The surface we are looking at is a patch of beta strands and adjoining loops on a DUF1344 domain-containing protein from unclassified Candidatus Rokubacteria. It mixes small residues and an exposed tryptophan with charged side chains, many of them acidic. Our binder is a nanobody.

Target sequence: MKKKAIGMAVALLLVFAVGRARAEEIQGKIKSLDTTDRVFALEDGTQIWVAEGLSMGTLKEGASVKASYEERDGRKVATSIEVK

Starting nanobody: QVQLQESGGGLVQPGSSLRLSCAASGFNASVYYRHWVRQAPGKGPEWVSIISPFGNQTNYATSVKGRFSISRDNPSKTLYLQMNSLRPEDSAVYYCARGTGFSPSPDEYLFGDPYRGQGTQVTVSS

A model of the two together, with the target as the first chain:
């Protein structure tokens, strides 16, 4: 959606108070990882991108993780990751 | 460097089958959604199919559903499109692409690098 054309903030600044949880949670085991592109896939096939600023250092294939993520431009972007 | 190379096209008669391949190198292909997109002369790109990183989710454009099947082999970094019951309107250059999500439009849903292989020509003609 082109935000610059619509005066109300329809999905704009005015609507972030709206709706559901801003982040969702997912748990799973990492099956494949690309540390250069900052992306991994869980065993169920879910692709998760890692937000700039989060550490990649403990993420490895086989690790069990709990991630909180947001949807941005068709991507699931993790904003926190807990390795179990 | 990221490279994508399509192959397997050809000149065939209506009703024939072809299997396209896309070899990937320079990145971990198994974490990506992968797509097939096609472009006929004088037309814009048309999204054909998508497959999830491990192959457990697929989807197809309505025009090819039931005739085409997408698959992938992650150890060899190869993506496939099995095309059955080919029709003249399937004639196009076919490109593979990598993506960042499940999405219905090629222009809005191909995140990451633009699809840049040379493509493989499929011509269906009697």
């Amino acid at each position: 959606m082109k935000k610059k054309a619509i005066g109300m903030a329809v999905a704009l600044l005015l609507v972030f108070a709206v709706g559901r949880a801003r982040a969702e949670e997912i748990q799973g085991k990492i099956k494949s990882l690309d540390t250069t592109d900052r992306v991994f896939a869980l065993e169920d096939g879910t692709q998760i991108w890692v937000a700039e600023g989060l550490s990649m250092g403990t993420l490895k294939e086989g690790a069990s993780v709990k991630a909180s993520y947001e949807e941005r431009d068709g991507r699931k972007v993790a904003t926190s990751i807990e390795v179990k | 460097q990221v490279q994508l190379q399509e192959s397997g096209g050809g000149l065939v008669q209506p009703g024939s089958s072809l299997r396209l391949s896309c070899a990937a190198s320079g990145f971990n292909a198994s974490v990506y959604y992968r797509h097939w997109v096609r472009q006929a002369p004088g037309k814009g790109p048309e999204w054909v199919s998508i497959i999830s990183p491990f192959g457990n989710q697929t989807n197809y454009a309505t025009s090819v559903k039931g005739r085409f099947s997408i698959s992938r082999d992650n150890p060899s970094k190869t993506l496939y499109l099995q095309m059955n019951s080919l029709r003249p309107e399937d004639s196009a250059v076919y490109y593979c692409a990598r993506g960042t999500g499940f999405s219905p439009s090629p222009d809005e849903y191909l995140f990451g690098d633009p699809y840049r292989g040379q493509g493989t020509q499929v011509t269906v003609s009697s």

Numbering runs sequentially along each chain and follows no antibody scheme. All structures and outcomes here are model predictions, so experiments might tell a different story.

In the starting binder's CDR1, Asn28 and Val31 sit against the target strand around Ser32, while Tyr32 reaches the target's Asp37 and Trp49. From CDR2, Phe54 covers the target's Ala41 and Gly45. From CDR3, Arg98 pairs with target Asp37. Each candidate is built on the best design so far, which we call the baseline, and compared with it. Substitutions are always in the binder.

## Candidate 1: Asn56Tyr

We begin in CDR2, where Asn56 only grazes the target's Asp44. Putting tyrosine there is expected to help. The new side chain rests against target Asp44 and Gly45, probably because its ring spans a gap that asparagine leaves open. Tyr56 joins the baseline.

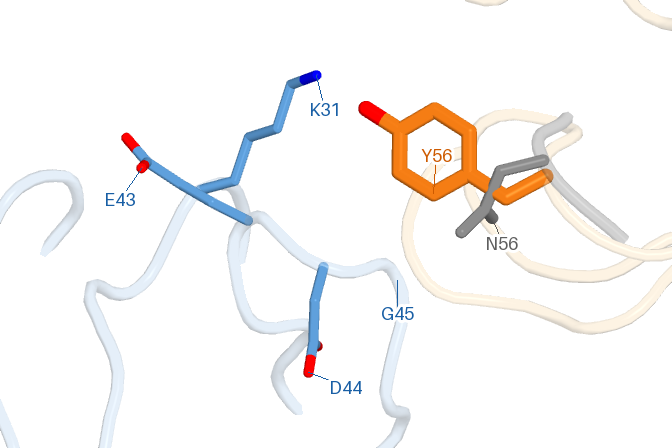
Asn56Tyr, with the old side chain in gray, the new one in orange, and target Lys31, Glu43, Asp44 and Gly45 in blue. Here and below, any dashes link polar atoms that lie close in one sampled model; the text goes by what most predictions agree on, which may be fewer bonds.

## Candidate 2: Thr100Asp

Thr100, in CDR3, lies against the target's Trp49 and Arg75, and its backbone hydrogen-bonds to that arginine. Aspartate here is expected to hurt badly. The binder can no longer be placed reliably. Despite the nearby positive charge, a carboxylate may be too costly to strip of water beside the tryptophan ring.

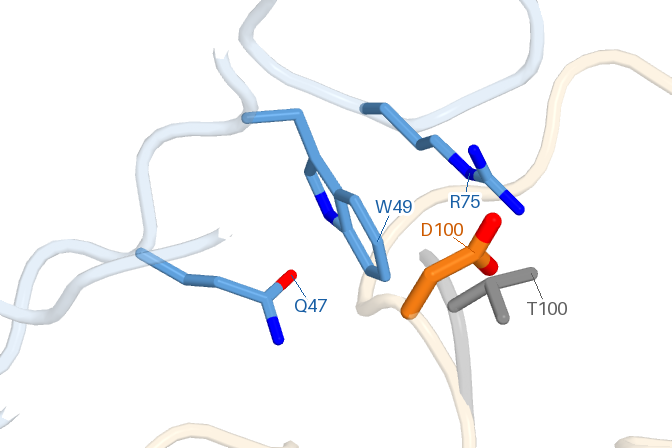
Thr100Asp, overlaid on the baseline pose near target Gln47, Trp49 and Arg75.

## Candidate 3: Tyr56Arg

Now arginine replaces the tyrosine that covers target Asp44 and Gly45. This is expected to hurt a great deal, and no convincing binding position emerges. Acidic neighbors are apparently not enough: a flat ring seems to suit this spot better than a flexible, charged chain.

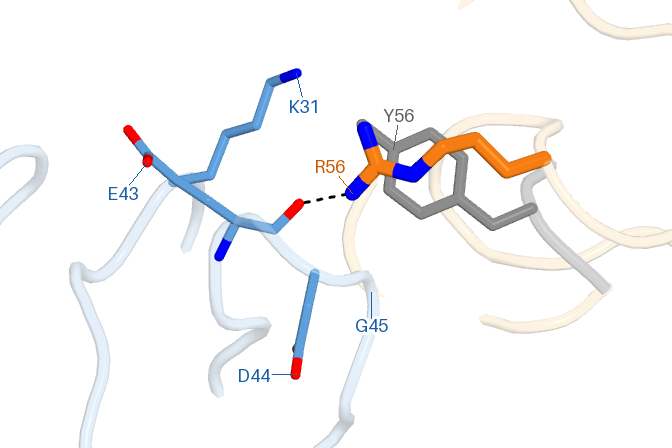
Tyr56Arg beside target Lys31, Glu43, Asp44 and Gly45.

## Candidate 4: Phe102Leu

Phe102, in CDR3, shares a backbone-to-backbone hydrogen bond with target Gly74. The change to leucine is expected to hurt severely, leaving the complex uncertain. Leucine has the same backbone groups, so that contact doesn't explain the result. Perhaps the ring supports the loop's shape.

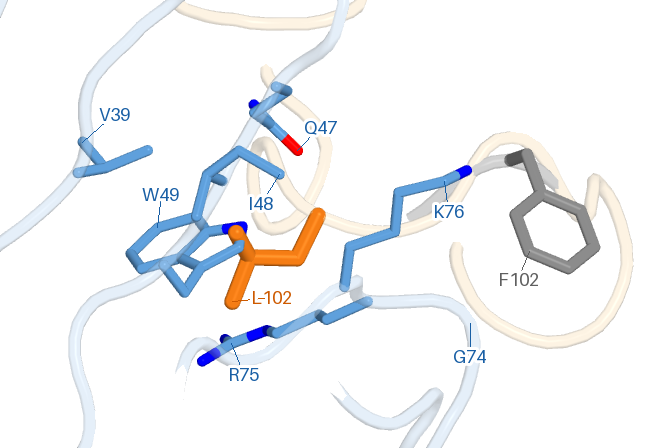
Phe102Leu, overlaid on the baseline pose near target Trp49, Gly74 and Arg75.

## Candidate 5: Asn28Ala + Pro53Tyr + Phe54Met

Asn28 hydrogen-bonds with the target's Ser32, Leu33 and Asp34. In CDR2, Pro53 brushes target Ala41, Gly45 and Gln47, while Phe54 nestles against target Lys31, Ser32, Ala41 and Gly45. Together, these substitutions are expected to hurt heavily. No dependable pose remains. Lost hydrogen bonds, a reshaped loop or the missing phenyl ring could each contribute.

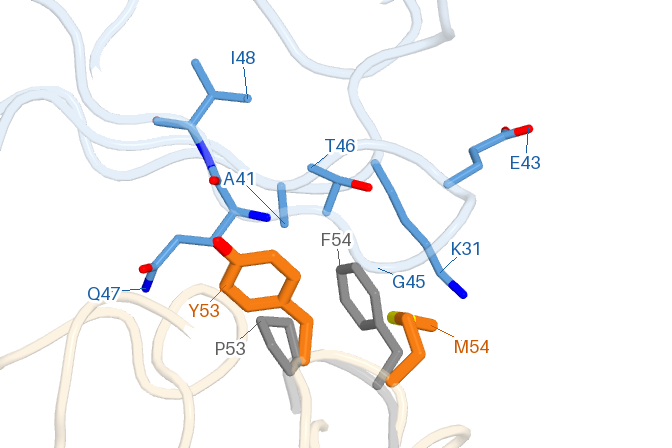
Pro53Tyr + Phe54Met, overlaid on the baseline pose near target Lys31, Ala41, Gly45 and Gln47.

## Candidate 6: Phe54Arg

Here Phe54 alone changes, in its seat on target Lys31, Ser32, Ala41 and Gly45. Arginine is expected to hurt sharply, and the binder's placement becomes doubtful. The small target residues probably form a shallow bed for a nonpolar ring, and arginine would also bring positive charge close to the target's lysine.

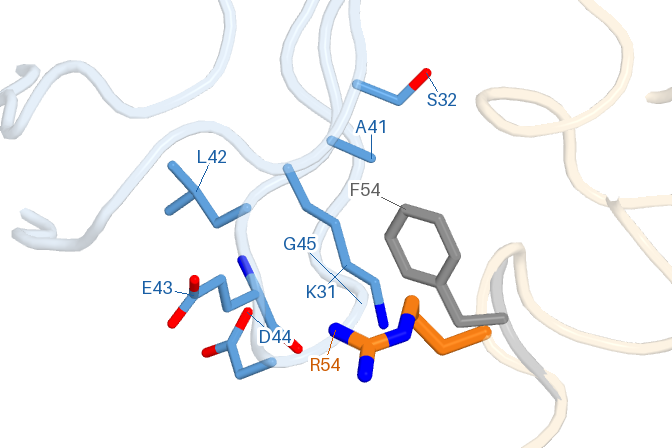
Phe54Arg, overlaid on the baseline pose near target Lys31, Ser32, Ala41 and Gly45.

## Candidate 7: Tyr56Gly

What if we remove the side chain lying on target Asp44 and Gly45? That is expected to hurt, though less than arginine at the same position. Glycine keeps no lasting contact with the target, which supports the idea that tyrosine contributes through packing.

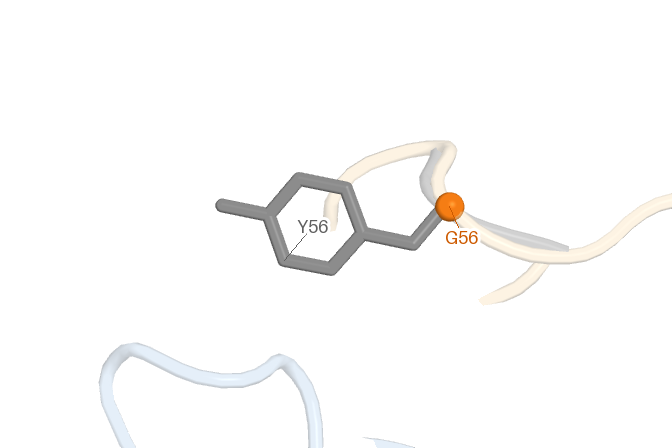
Tyr56Gly, with the earlier binder overlaid on the new pose and no target residue near enough to draw.

## Candidate 8: Thr100Trp

We return to the threonine beside target Trp49 and Arg75. Tryptophan in its place is expected to help. It keeps both packing partners and adds a hydrogen bond to the backbone of target Asp73, although the earlier backbone bond to Arg75 is no longer seen. The indole's broad face and NH donor plausibly account for the gain. The baseline now carries Tyr56 and Trp100.

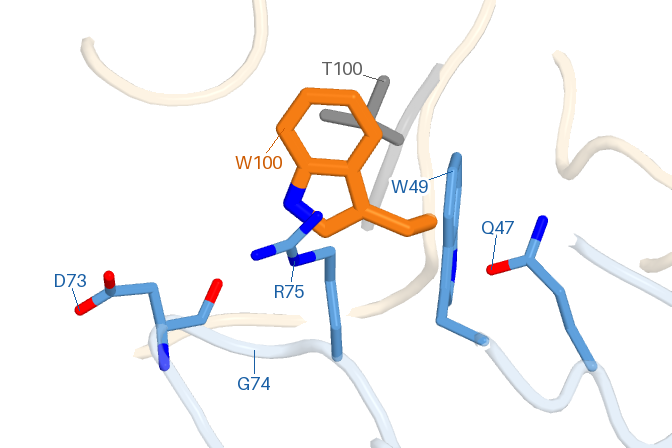
Thr100Trp among target Gln47, Trp49, Asp73, Gly74 and Arg75.

## Candidate 9: Asn28Asp + Tyr33Phe + Phe102Ala

In CDR1, Asn28 bonds to the target strand from Ser32 to Asp34, and Tyr33 leans on target Gln47. Phe102 has no persistent target contact in this baseline. The combination is expected to hurt greatly, with no trustworthy pose to inspect. Aspartate lacks asparagine's side-chain donor and may repel target Asp34, but Phe102 is already sensitive on its own, so we can't assign blame.

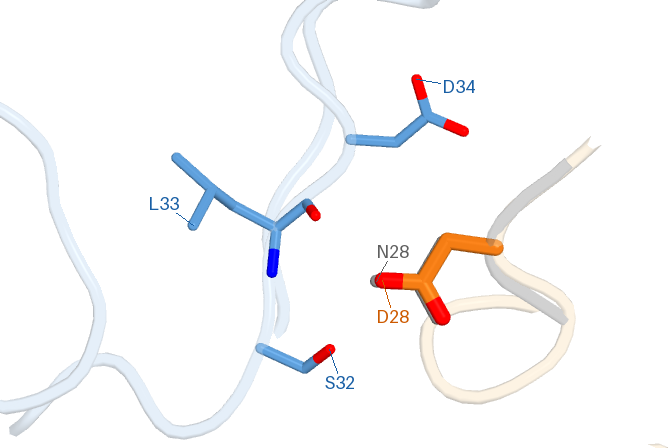
Asn28Asp, overlaid on the baseline pose near target Ser32, Leu33 and Asp34.

## Candidate 10: Phe54Ile

Isoleucine, also hydrophobic, replaces the ring on target Lys31, Ser32, Ala41 and Gly45. The swap is expected to hurt substantially. Of those partners only Lys31 and Gly45 remain, the binder shifts, and its Tyr56 loses contact with Gly45. A shorter, branched side chain apparently cannot fill the ring's place.

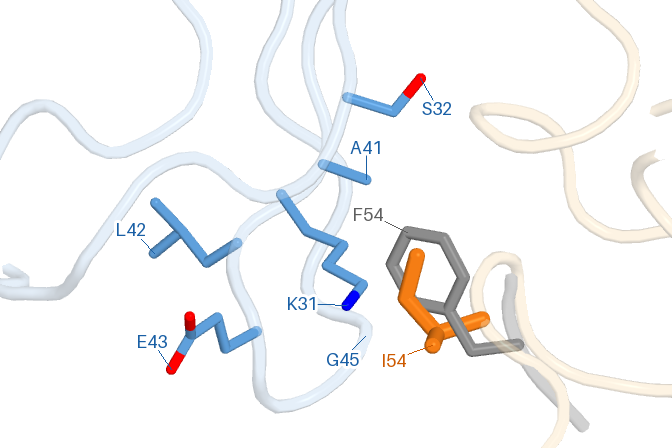
Phe54Ile with target Lys31, Ser32, Ala41 and Gly45.

## Candidate 11: Glu108Tyr + Phe111His + Gly112Ser

None of these three CDR3 residues touches the target consistently. Changing them together is expected to help. Afterward His111 just brushes target Asp73 and Gly74, and the other two still make no regular contact, so contacts explain little. Removing a negative charge or stiffening the loop might matter, but no single substitution can take credit. All three enter the baseline.

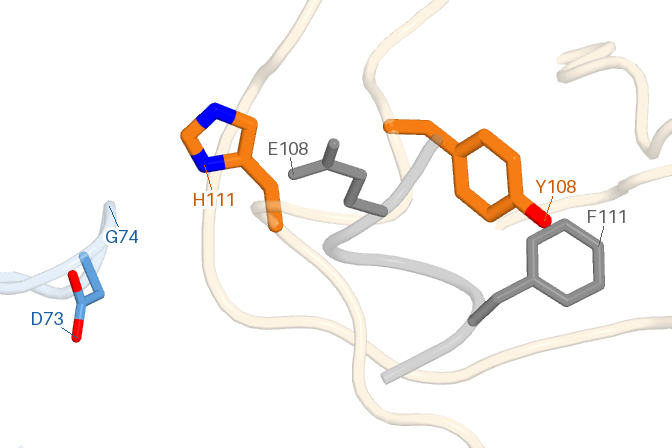
Glu108Tyr + Phe111His, with the earlier binder overlaid on the new pose and target Asp73 and Gly74 drawn.

## Candidate 12: Phe54Ile + Arg98Lys + Trp100Tyr

Phe54 covers the target patch around Ala41, and Arg98 forms a salt bridge with target Asp37. Trp100 now lies against target Trp49, Gly74 and Arg75 while bonding to Asp73. Each substitution stays within its chemical family. The set is expected to hurt badly, and the binder finds no clear placement. Phe54Ile could be sufficient, given its effect alone, so the other two remain unresolved.

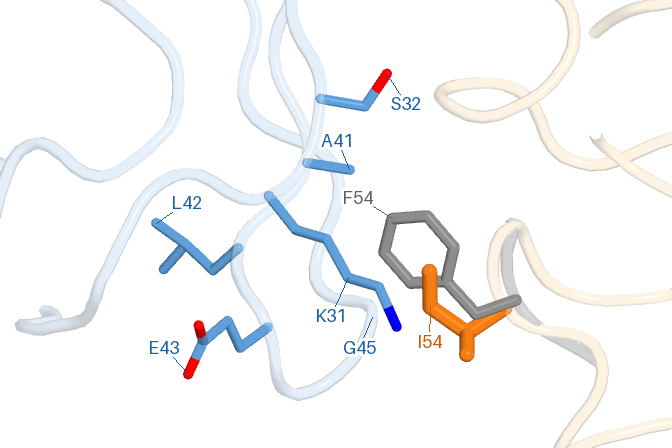
Phe54Ile, overlaid on the baseline pose near target Lys31, Ser32, Ala41 and Gly45.

## Candidate 13: Asp113Ile

Asp113 sits in CDR3 without a regular target partner. Isoleucine there is expected to hurt. It gains no partner either, although the binder's Tyr108 now settles against target Asp73. The contacts don't account for the decline, which may reflect a change in loop conformation.

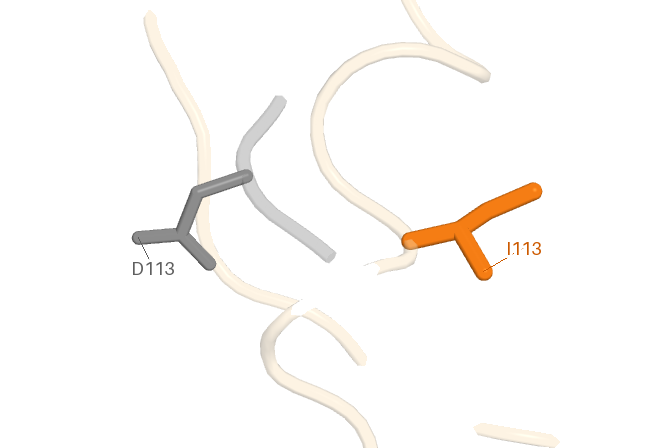
Asp113Ile, with the earlier binder overlaid on the new pose and no target residue near enough to draw.

## Candidate 14: Phe27Asn + Arg98Tyr + His111Asn

Phe27, in CDR1, skims target Asp34 and Asp37. Arg98 pairs with that same Asp37, and His111 lightly meets target Asp73 and Gly74. Replacing all three is expected to hurt severely. Asn27 keeps the glancing contacts, but Tyr98 and Asn111 hold none consistently. The lost salt bridge is a plausible cause, though it isn't tested separately.

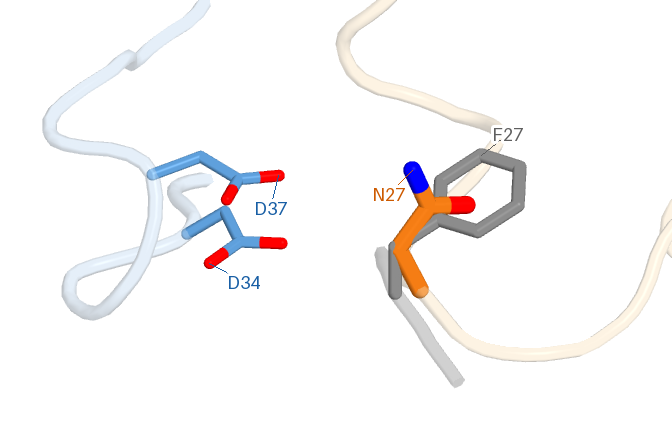
Phe27Asn beside target Asp34 and Asp37.

## Candidate 15: Tyr32Arg

Tyr32, in CDR1, hydrogen-bonds to target Asp37 and rests against target Trp49. Arginine is expected to hurt a great deal. Yet it forms a salt bridge with the aspartate and still contacts the tryptophan, so the contacts alone would mislead us. It may fit less snugly than a rigid ring, or compete with the binder's Arg98 for the same carboxylate.

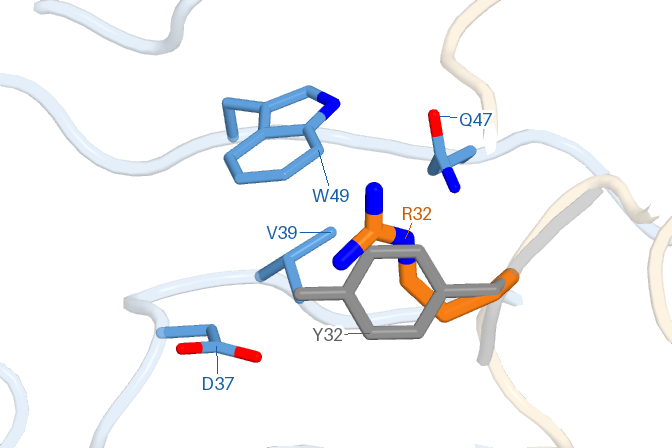
Tyr32Arg with target Asp37, Val39, Gln47 and Trp49.

## Candidate 16: Tyr32Asn

The same tyrosine, spanning target Asp37 and Trp49, now becomes a neutral amide. This substitution is expected to hurt heavily, and the binding geometry is left unresolved. Asparagine can donate a hydrogen bond, but it is probably too short to serve both partners.

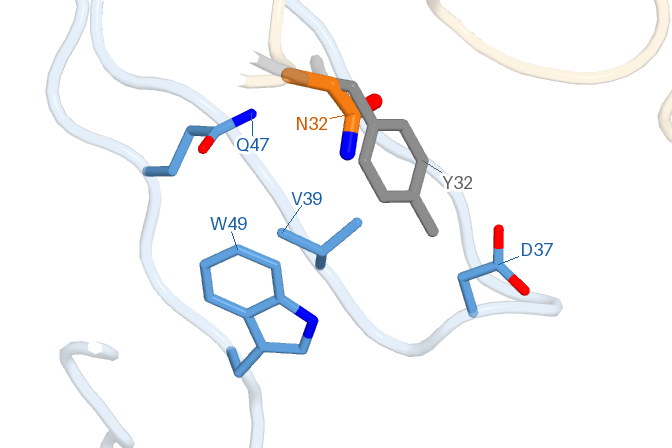
Tyr32Asn, overlaid on the baseline pose near target Asp37, Val39, Gln47 and Trp49.

## What this target wants

The best design overall is candidate 11, carrying Asn56Tyr + Thr100Trp + Glu108Tyr + Phe111His + Gly112Ser. It is predicted to be a far better binder than the starting nanobody.

Final sequence: QVQLQESGGGLVQPGSSLRLSCAASGFNASVYYRHWVRQAPGKGPEWVSIISPFGYQTNYATSVKGRFSISRDNPSKTLYLQMNSLRPEDSAVYYCARGWGFSPSPDYYLHSDPYRGQGTQVTVSS

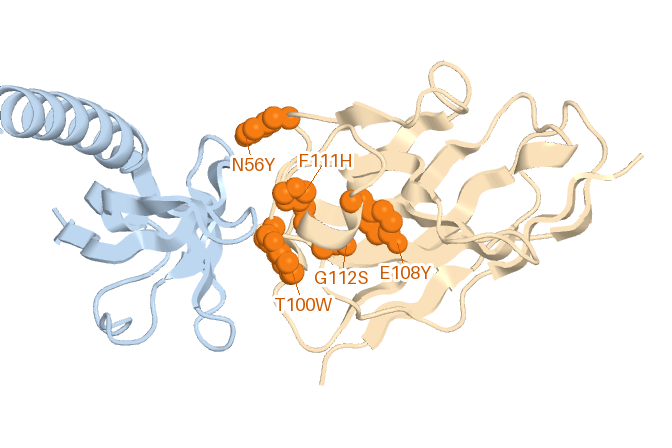
The final complex, with the target in pale blue, the binder in pale orange and side chains that differ from the start as orange spheres.

The predictions favor aromatic side chains at four binder positions. Phe54 covers the target's Ala41 patch, and Tyr56 extends that cover over Asp44 and Gly45. Tyr32 and Trp100 both meet the target's Trp49, and each adds a hydrogen bond, to target Asp37 and the Asp73 backbone respectively.

Around those rings, the favored design keeps Asn28 bonded to the target's Ser32 strand and Arg98 paired with target Asp37, although both were changed only in combinations. Target Gln47 is held by the binder's Tyr33 and the backbones of Val31 and Gly99. The predictions also favor keeping the binder's Phe102 and Asp113, along with Tyr108, His111 and Ser112 as a group, despite their sparse contact with the target.

They argue against trading the interface rings for smaller side chains, and against adding a charge simply because the target has an opposite one nearby. On this surface, charged as it is, the predictions favor a well-fitted ring over a new charge at all four of those positions.